Designing a minibinder for SsrA-binding protein

The target is SsrA-binding protein from the Bacteroidota/Chlorobiota group.

Target sequence: MTRPGDREAGDITPVTKNRKAYYEYHVEETIEAGIALRGSEVKSVRQGKISLQEAWCRIEGGTMKLMDCHIAPYEFADASTAPSPVRPRQLLLHRRELLKWEKACARKGYTVIPLSVYLRNGYAKVKVGLCKGKKLHDRRASVAEREAKRRMERAPRVRH

Starting binder: PPPSEEEILDAEDAYFYKRLLEAYERGEELSEEEQDVLAQGAPDTEEELEALVALFERILREQQ

This is the structural model for those sequences.
């Protein structure tokens, strides 16, 4: 396949974001991962019909899989052959990153959470986070920080 | 009957998709371009994927 001219550097098209992740977790590190998809899933993702709300990542056997991520069936696909909307999907990371995060996830309270999906140069990518669950007290502090930021944003700006 | 050009291209795409995914699962590194092959998508069913892979493997044997 002949690609169009020069590859555009860093063209990013947002698709979806896991808004609840930062409320529920301390995100300690993030990595961009590739994802292996089926043809009809690619079309649904490009239409934004993907949800990270229930999604998480499993590291097992030296690989990482995206679990419970809902990609709606593509409306023009054959319904009898459409893949399950929540099938596990292979995430593609460098081996060094996988080994590091596998060790980190052996520690109590750690999990890998997909944070966002976007298209980079037309190809789906997933930002995954190494996360630790927040205690109830930590969630209250995060709410207070957002409220303090909103009060600062209401303050008169010096210019503009 | 010989496969059409379109069937050959589809079979080739399925073959490389499966080979790259298997290589990755064995612990091999994939380049960004190889990851993008996987992001382009495979046939929607395992049965269709396997049939196209088998077709391409037959084509390769016949070209030797």
């Amino acid at each position: 396949m002949t690609r169009p001219g020069d590859r555009e550097a860093g063209d990013i098209t947002p698709v979806t974001k896991n808004r609840k992740a930062y409320y529920e977790y301390h995100v300690e590190e993030t990595i961009e991962a590739g994802i292996a998809l089926r043809g009809s899933e690619v079309k649904s993702v490009r239409q934004g019909k993907i949800s990270l709300q229930e999604a998480w990542c499993r590291i097992e056997g030296g690989t990482m899989k995206l679990m419970d991520c809902h990609i709606a069936p593509y409306e023009f696909a054959d319904a009898s052959t459409a893949p399950s909307p929540v099938r596990p999907r292979q995430l593609l990371l460098h081996r060094r990153e996988l080994l590091k995060w596998e060790k980190a996830c052996a520690r109590k309270g750690y999990t890998v959470i997909p944070l966002s999906v976007y298209l980079r140069n037309g190809y789906a990518k997933v930002k995954v986070g190494l996360c630790k669950g927040k205690k109830l007290h930590d969630r209250r502090a995060s709410v207070a920080e957002r409220e303090a930021k909103r009060r600062m944003e209401r303050a008169p700006r010096v210019r503009h | 009957p010989p496969p059409s050009e379109e069937e050959i291209l589809d079979a080739e795409d399925a073959y490389f998709y499966k080979r790259l995914l298997e290589a990755y699962e064995r612990g091999e590194e994939l380049s960004e371009e190889e990851q993008d092959v996987l992001a382009q998508g495979a046939p929607d069913t395992e049965e269709e994927l396997e049939a196209l892979v088998a077709l391409f493997e037959r084509i390769l044997r016949e070209q030797q």

All structures and binding effects described here are computed predictions, not measurements.

1. Problem: The starting binder is our first incumbent, the design to beat. What does changing its glutamine 40 to arginine, in helix 2, do? Solution: Predicted binding is essentially unchanged, so the incumbent stays. Arginine loses glutamine's hydrogen bond to the target's Tyr123 but still rests against it, suggesting that the bond matters little.

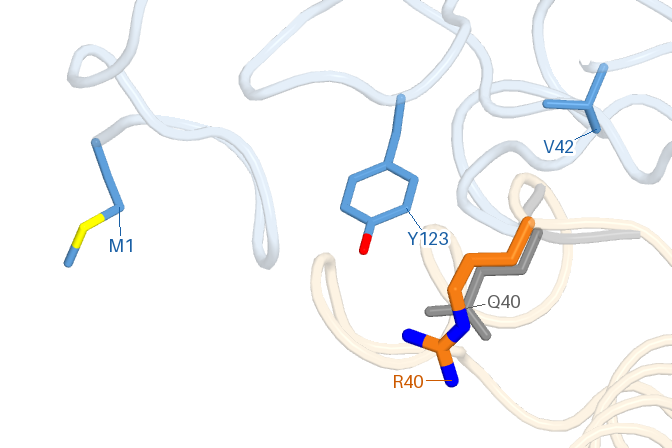
Glutamine 40 to arginine near the target's Val42 and Tyr123, with the old side chain gray, the new one orange and target residues blue. Each close-up shows one of several predicted models, with close polar atoms joined by dashes; the text goes by what most predictions agree on, which may be fewer bonds.

2. Problem: What if glutamine 40 to arginine comes with glutamate 46 to aspartate, in helix 3? Solution: The candidate ranks higher and becomes the incumbent. Glu46 only grazes the target's Arg38, whereas the shorter Asp46 forms a salt bridge with it. Since Arg40 alone is neutral, this charge pairing probably explains the gain.

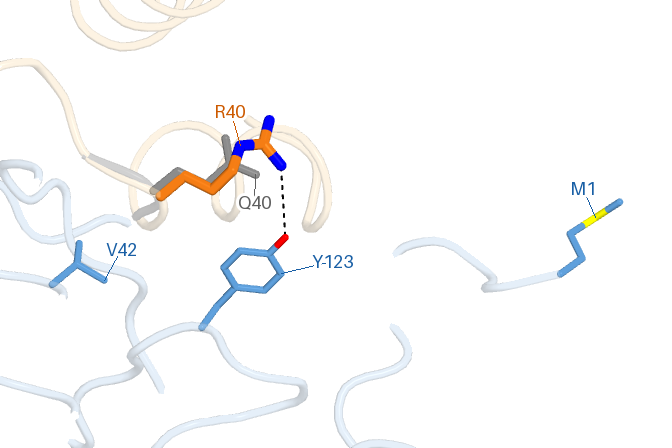
Glutamine 40 to arginine beside the target's Val42 and Tyr123.

3. Problem: How does aspartate 44 to glutamate fare, in the loop after binder helix 2? Solution: The modelled interaction gets much weaker, with no reliable placement of the binder. Asp44 hydrogen-bonds to the target's Ser40 and its backbone, and lies against Pro83. Glutamate keeps the charge but may reach too far for that arrangement.

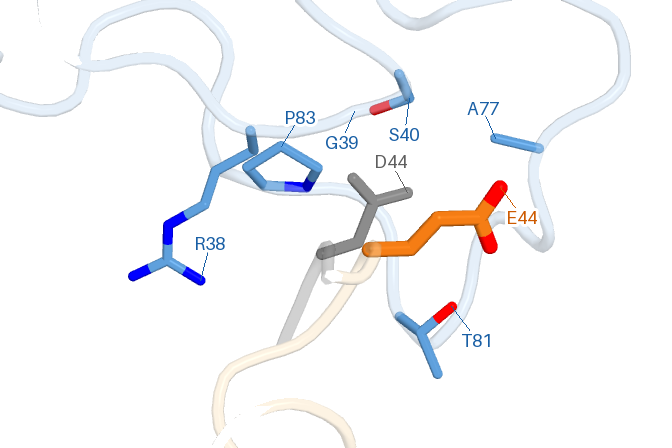
Aspartate 44 to glutamate, overlaid on the earlier pose, near the target's Arg38, Ser40 and Pro83.

4. Problem: What follows from changing the binder's arginine 40 to methionine? Solution: The candidate ranks about level, and Arg40 stays. Both side chains lean on the target's Tyr123, which apparently needs no positive charge here.

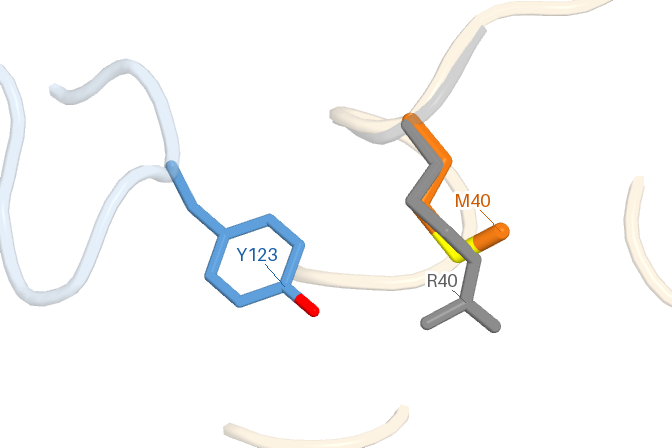
Arginine 40 to methionine beside the target's Tyr123.

5. Problem: Can the binder's loop take alanine 42 to tyrosine with aspartate 44 to threonine? Solution: The pair is predicted to impair binding severely, leaving the pose uncertain. Ala42 makes backbone hydrogen bonds with the target's Leu37 and Gly39, a close approach that a ring might obstruct. Threonine also removes the carboxylate facing target Ser40. Either could be responsible.

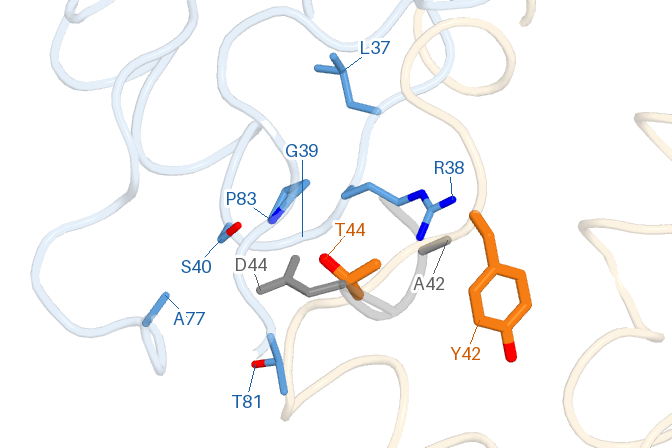
Alanine 42 to tyrosine and aspartate 44 to threonine, overlaid on the earlier pose, near the target's Leu37, Gly39 and Ser40.

6. Problem: What about glutamate 29 to arginine, in the binder's earlier loop, with glutamate 32 to proline, in helix 2? Solution: Predicted binding hardly moves, and neither is kept. Arg29 still touches the target's His94 but loses Glu29's hydrogen bonds to it and to the Arg95 backbone. Binder position 32 goes from marginal contact to nothing steady. Those bonds seem dispensable in this combination.

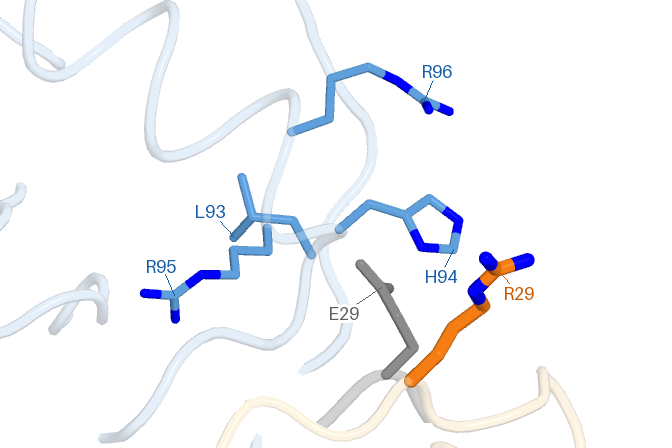
Glutamate 29 to arginine near the target's His94 and Arg95.

7. Problem: How does glutamine 35 to phenylalanine, in binder helix 2, compare? Solution: It is predicted to strengthen binding and joins the incumbent. Glutamine lies against the target's Leu92, while the ring extends to Leu93 and His94 too, plausibly burying more nonpolar surface. Elsewhere, binder Glu32 gains a hydrogen bond to target His94, and the binder's Asp44 backbone loses one to target Arg38.

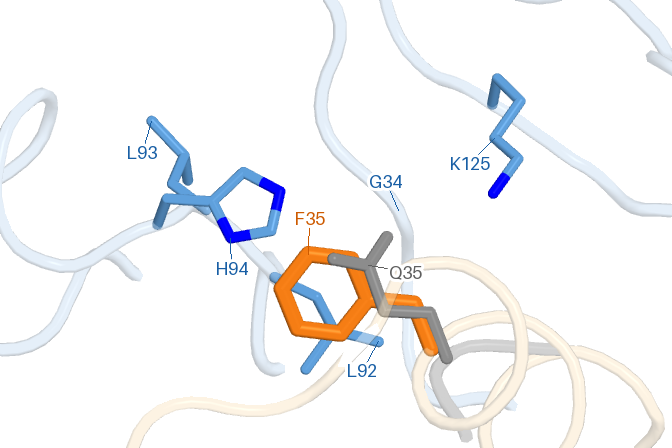
Glutamine 35 to phenylalanine beside the target's Leu92, Leu93 and His94.

8. Problem: What happens with threonine 45 to tryptophan, in the loop before binder helix 3? Solution: The candidate ranks far lower and has no dependable pose. Thr45 sits against the target's Thr81, where a large double ring may not fit.

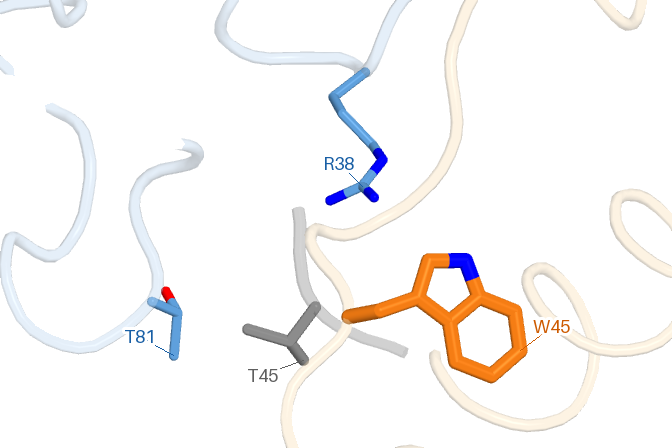
Threonine 45 to tryptophan near the target's Arg38 and Thr81.

9. Problem: And tyrosine 24 to arginine, in binder helix 1, with threonine 45 to isoleucine? Solution: Modelled binding weakens sharply, and the binder's position becomes unclear. Tyr24 lies on the target's Gln90 and Leu92 and hydrogen-bonds to the backbone of Leu91 and Leu93, a fit that flexible arginine may not reproduce. Isoleucine also removes a hydroxyl beside target Thr81, so the blame cannot be assigned.

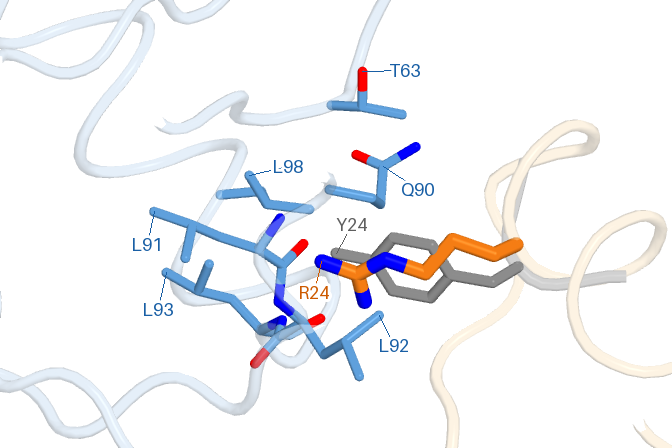
Tyrosine 24 to arginine, overlaid on the earlier pose, near the target's Gln90, Leu91, Leu92 and Leu93.

10. Problem: What do alanine 42 to proline and aspartate 46 to glutamate do to the binder? Solution: Together they rank much worse, yielding no trustworthy complex. Proline lacks an amide hydrogen and restricts the backbone, which could disrupt Ala42's bonds with the target's Leu37 and Gly39. The other replacement removes the aspartate paired with target Arg38. Both may contribute.

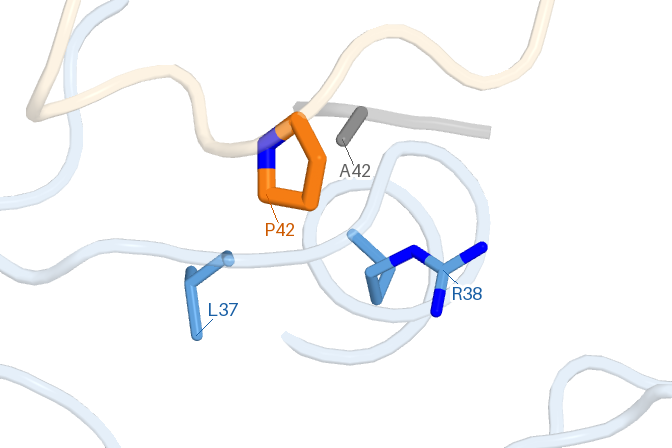
Alanine 42 to proline near the target's Leu37 and Arg38.

11. Problem: Within binder helix 2, how do glutamate 32 to aspartate and leucine 38 to tyrosine fare? Solution: They are predicted to weaken binding greatly, and the pose is unresolved. Leu38 nestles against the target's Ala36 and Leu92, where tyrosine may be too bulky. Aspartate may also fall short of the binder Glu32 hydrogen bond to target His94, while keeping a negative charge near the target's own Glu32.

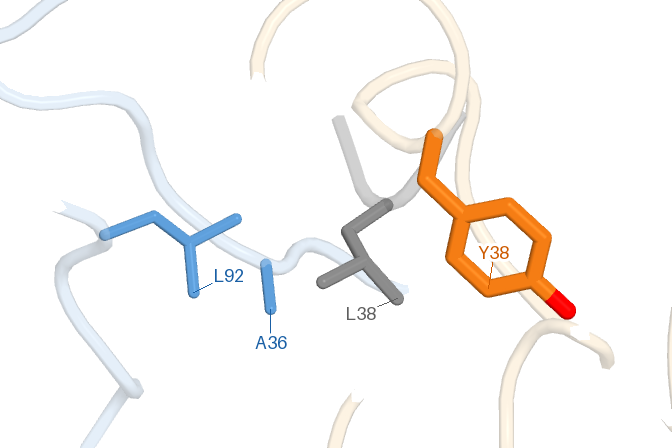
Leucine 38 to tyrosine near the target's Ala36 and Leu92.

12. Problem: What comes of glutamate 25 to valine, in binder helix 1, with alanine 39 to serine, in helix 2? Solution: The modelled interaction gets stronger, and both enter the incumbent. Serine keeps alanine's contact with the target's Tyr123 and adds a hydrogen bond to the Ile35 backbone. Val25, like the glutamate, only brushes target Gln90, and now Thr63 as well. Binder Leu38 loses contact with target Ala36. The new bond is an appealing explanation, but neither replacement is tested alone.

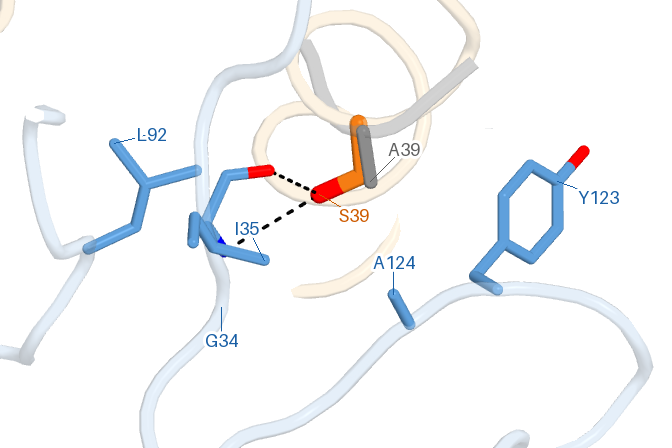
Alanine 39 to serine near the target's Ile35 and Tyr123.

13. Problem: Suppose the binder changes glutamate 29 to leucine and glutamate 32 to leucine? Solution: The candidate ranks far worse, without a credible pose. Both glutamates hydrogen-bond to the target's His94, and Glu29 also to the Arg95 backbone, which leucine side chains cannot do. Yet candidate 6 tolerates losing both acids, so either the interface has since come to depend on them or leucine itself fits poorly.

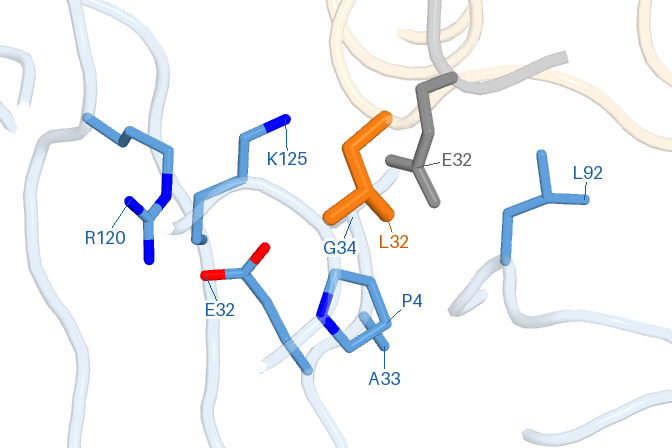
Glutamate 32 to leucine near the target's Glu32, Leu92 and Lys125.

14. Problem: What is the effect of aspartate 36 to tryptophan with arginine 40 to tyrosine, both in binder helix 2? Solution: Predicted binding deteriorates badly, and no clear pose emerges. Asp36 touches the target's Tyr123 and forms a salt bridge with Lys125, whereas Arg40 now only skims Val42 and Tyr123. Losing the bridge may be costly, though crowding by either ring is also possible.

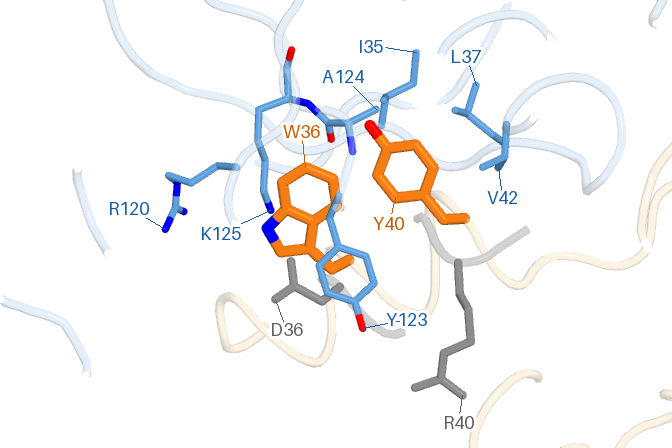
Aspartate 36 to tryptophan and arginine 40 to tyrosine, overlaid on the earlier pose, near the target's Val42, Tyr123 and Lys125.

15. Problem: How does the binder respond to phenylalanine 35 to glycine? Solution: This is predicted to impair binding heavily. The ring covers the target's Leu92, Leu93 and His94, while glycine scarcely reaches Leu92 and may loosen the helix. Binder Glu32 also loses its bond to target His94. Contacts gained by the binder's Tyr17, Leu21 and Leu38 evidently fail to compensate.

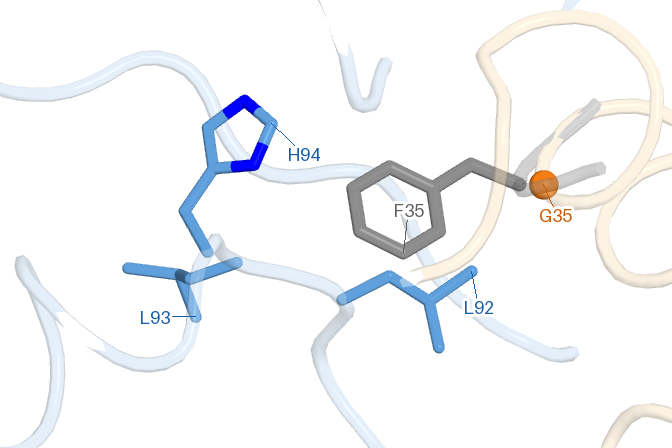
Phenylalanine 35 to glycine beside the target's Leu92, Leu93 and His94.

16. Problem: What of leucine 30 to aspartate, in the loop before binder helix 2, with aspartate 46 to glutamate? Solution: The candidate ranks much lower. Leu30 only grazes the target's His94, whereas Asp30 takes over contacts with His94 and the Arg95 backbone that binder Glu29 loses. Meanwhile, Glu46 drops the salt bridge to target Arg38. That loss fits candidate 2, although position 30 may share the cost.

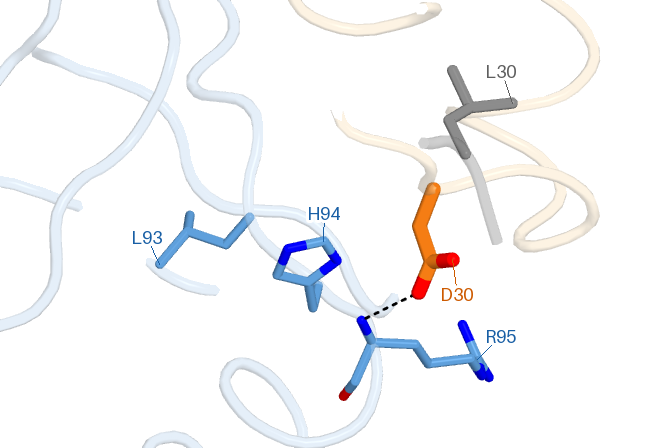
Leucine 30 to aspartate near the target's His94 and Arg95.

17. Problem: How do tyrosine 24 to phenylalanine and glycine 27 to serine affect the binder? Solution: The modelled interaction becomes far weaker and its geometry doubtful. Phenylalanine keeps the ring but lacks the hydroxyl for bonding to the target's Leu91 and Leu93 backbone. Gly27, at the fringe near target Arg95, may also allow a turn that serine resists. The effects cannot be separated.

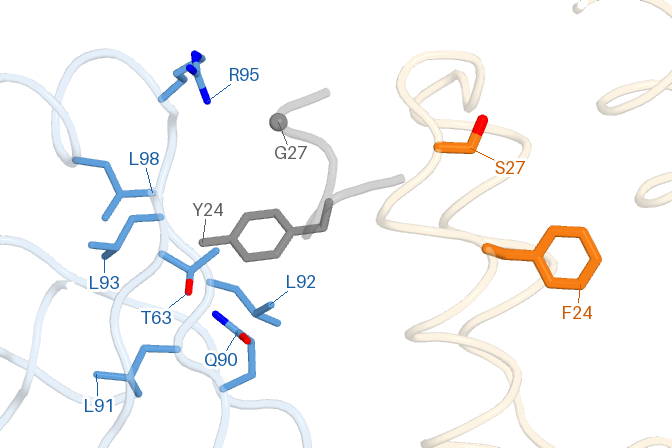
Tyrosine 24 to phenylalanine and glycine 27 to serine, overlaid on the earlier pose, near the target's Leu91, Leu93 and Arg95.

18. Problem: What does the binder's leucine 30 to glutamine do on its own? Solution: It ranks worse and is dropped. Both residues make only glancing contact with the target's His94, so the interface offers no explanation. Leucine may instead support the binder's own fold.

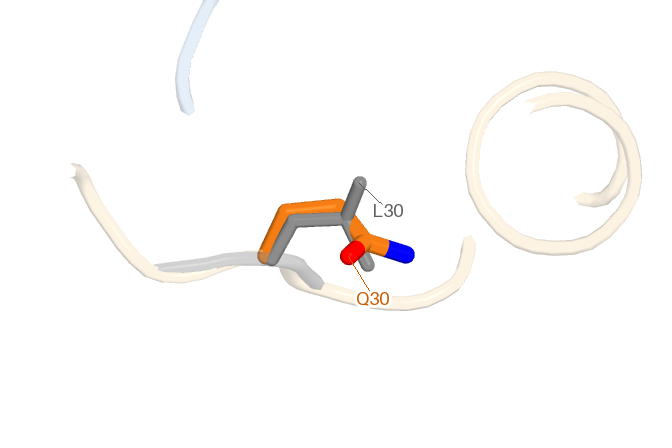
Leucine 30 to glutamine, with no target residue close enough to draw.

19. Problem: What happens on changing tyrosine 17 to alanine, in binder helix 1? Solution: The replacement is predicted to improve binding and is kept. Tyr17 barely reaches the target's Ala36 and Leu37, alanine makes no lasting contact, and binder Ser39 stops resting on target Tyr123. These contacts do not explain the gain.

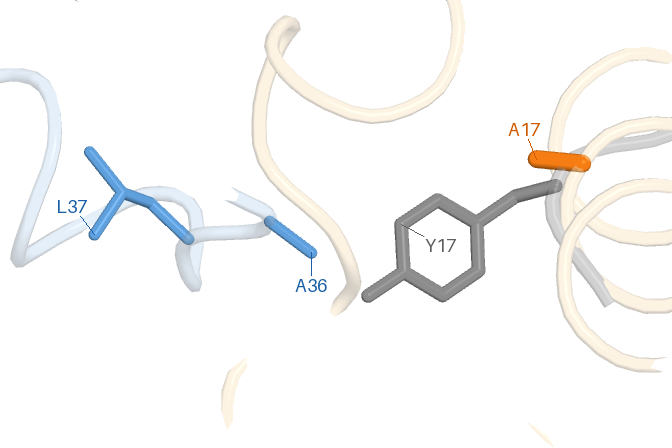
Tyrosine 17 to alanine near the target's Ala36 and Leu37.

Candidate 19 is the best overall, ranking far higher than the start, with a confidently predicted interface. It carries Ala17, Val25, Phe35, Ser39, Arg40 and Asp46.

Final binder: PPPSEEEILDAEDAYFAKRLLEAYVRGEELSEEEFDVLSRGAPDTDEELEALVALFERILREQQ

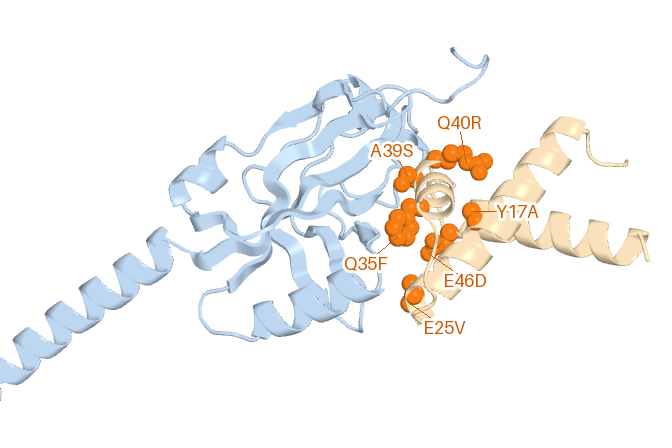
The final complex, with the target pale blue, the binder pale orange and side chains that differ from the start as orange spheres.

What does this target want? The predictions favor nonpolar cover around its Leu92, supplied by the binder's Phe35, Leu38 and Tyr24, with the tyrosine also bonding to the target backbone. They favor small residues where the chains meet closely: binder Ser39 at target Ile35, Ala42 at Leu37 and Gly39, and Thr45 at Thr81. Short acids suit binder positions 44, facing target Ser40, and 36, facing Lys125. Aspartate is also preferred at 46, though its bridge to target Arg38 is not among the final model's main contacts. Binder Glu29 and Glu32 offer polar partners to target His94, while position 40 accepts glutamine, arginine or methionine.

The predictions argue against lengthening binder Asp44, stripping Phe35 of its side chain, putting tryptophan at 45 or making Leu30 polar. Replacing Tyr24, putting leucines at 29 and 32, and adding bulk at 36, 38 or 42 also look unfavorable, though that evidence comes only from paired replacements.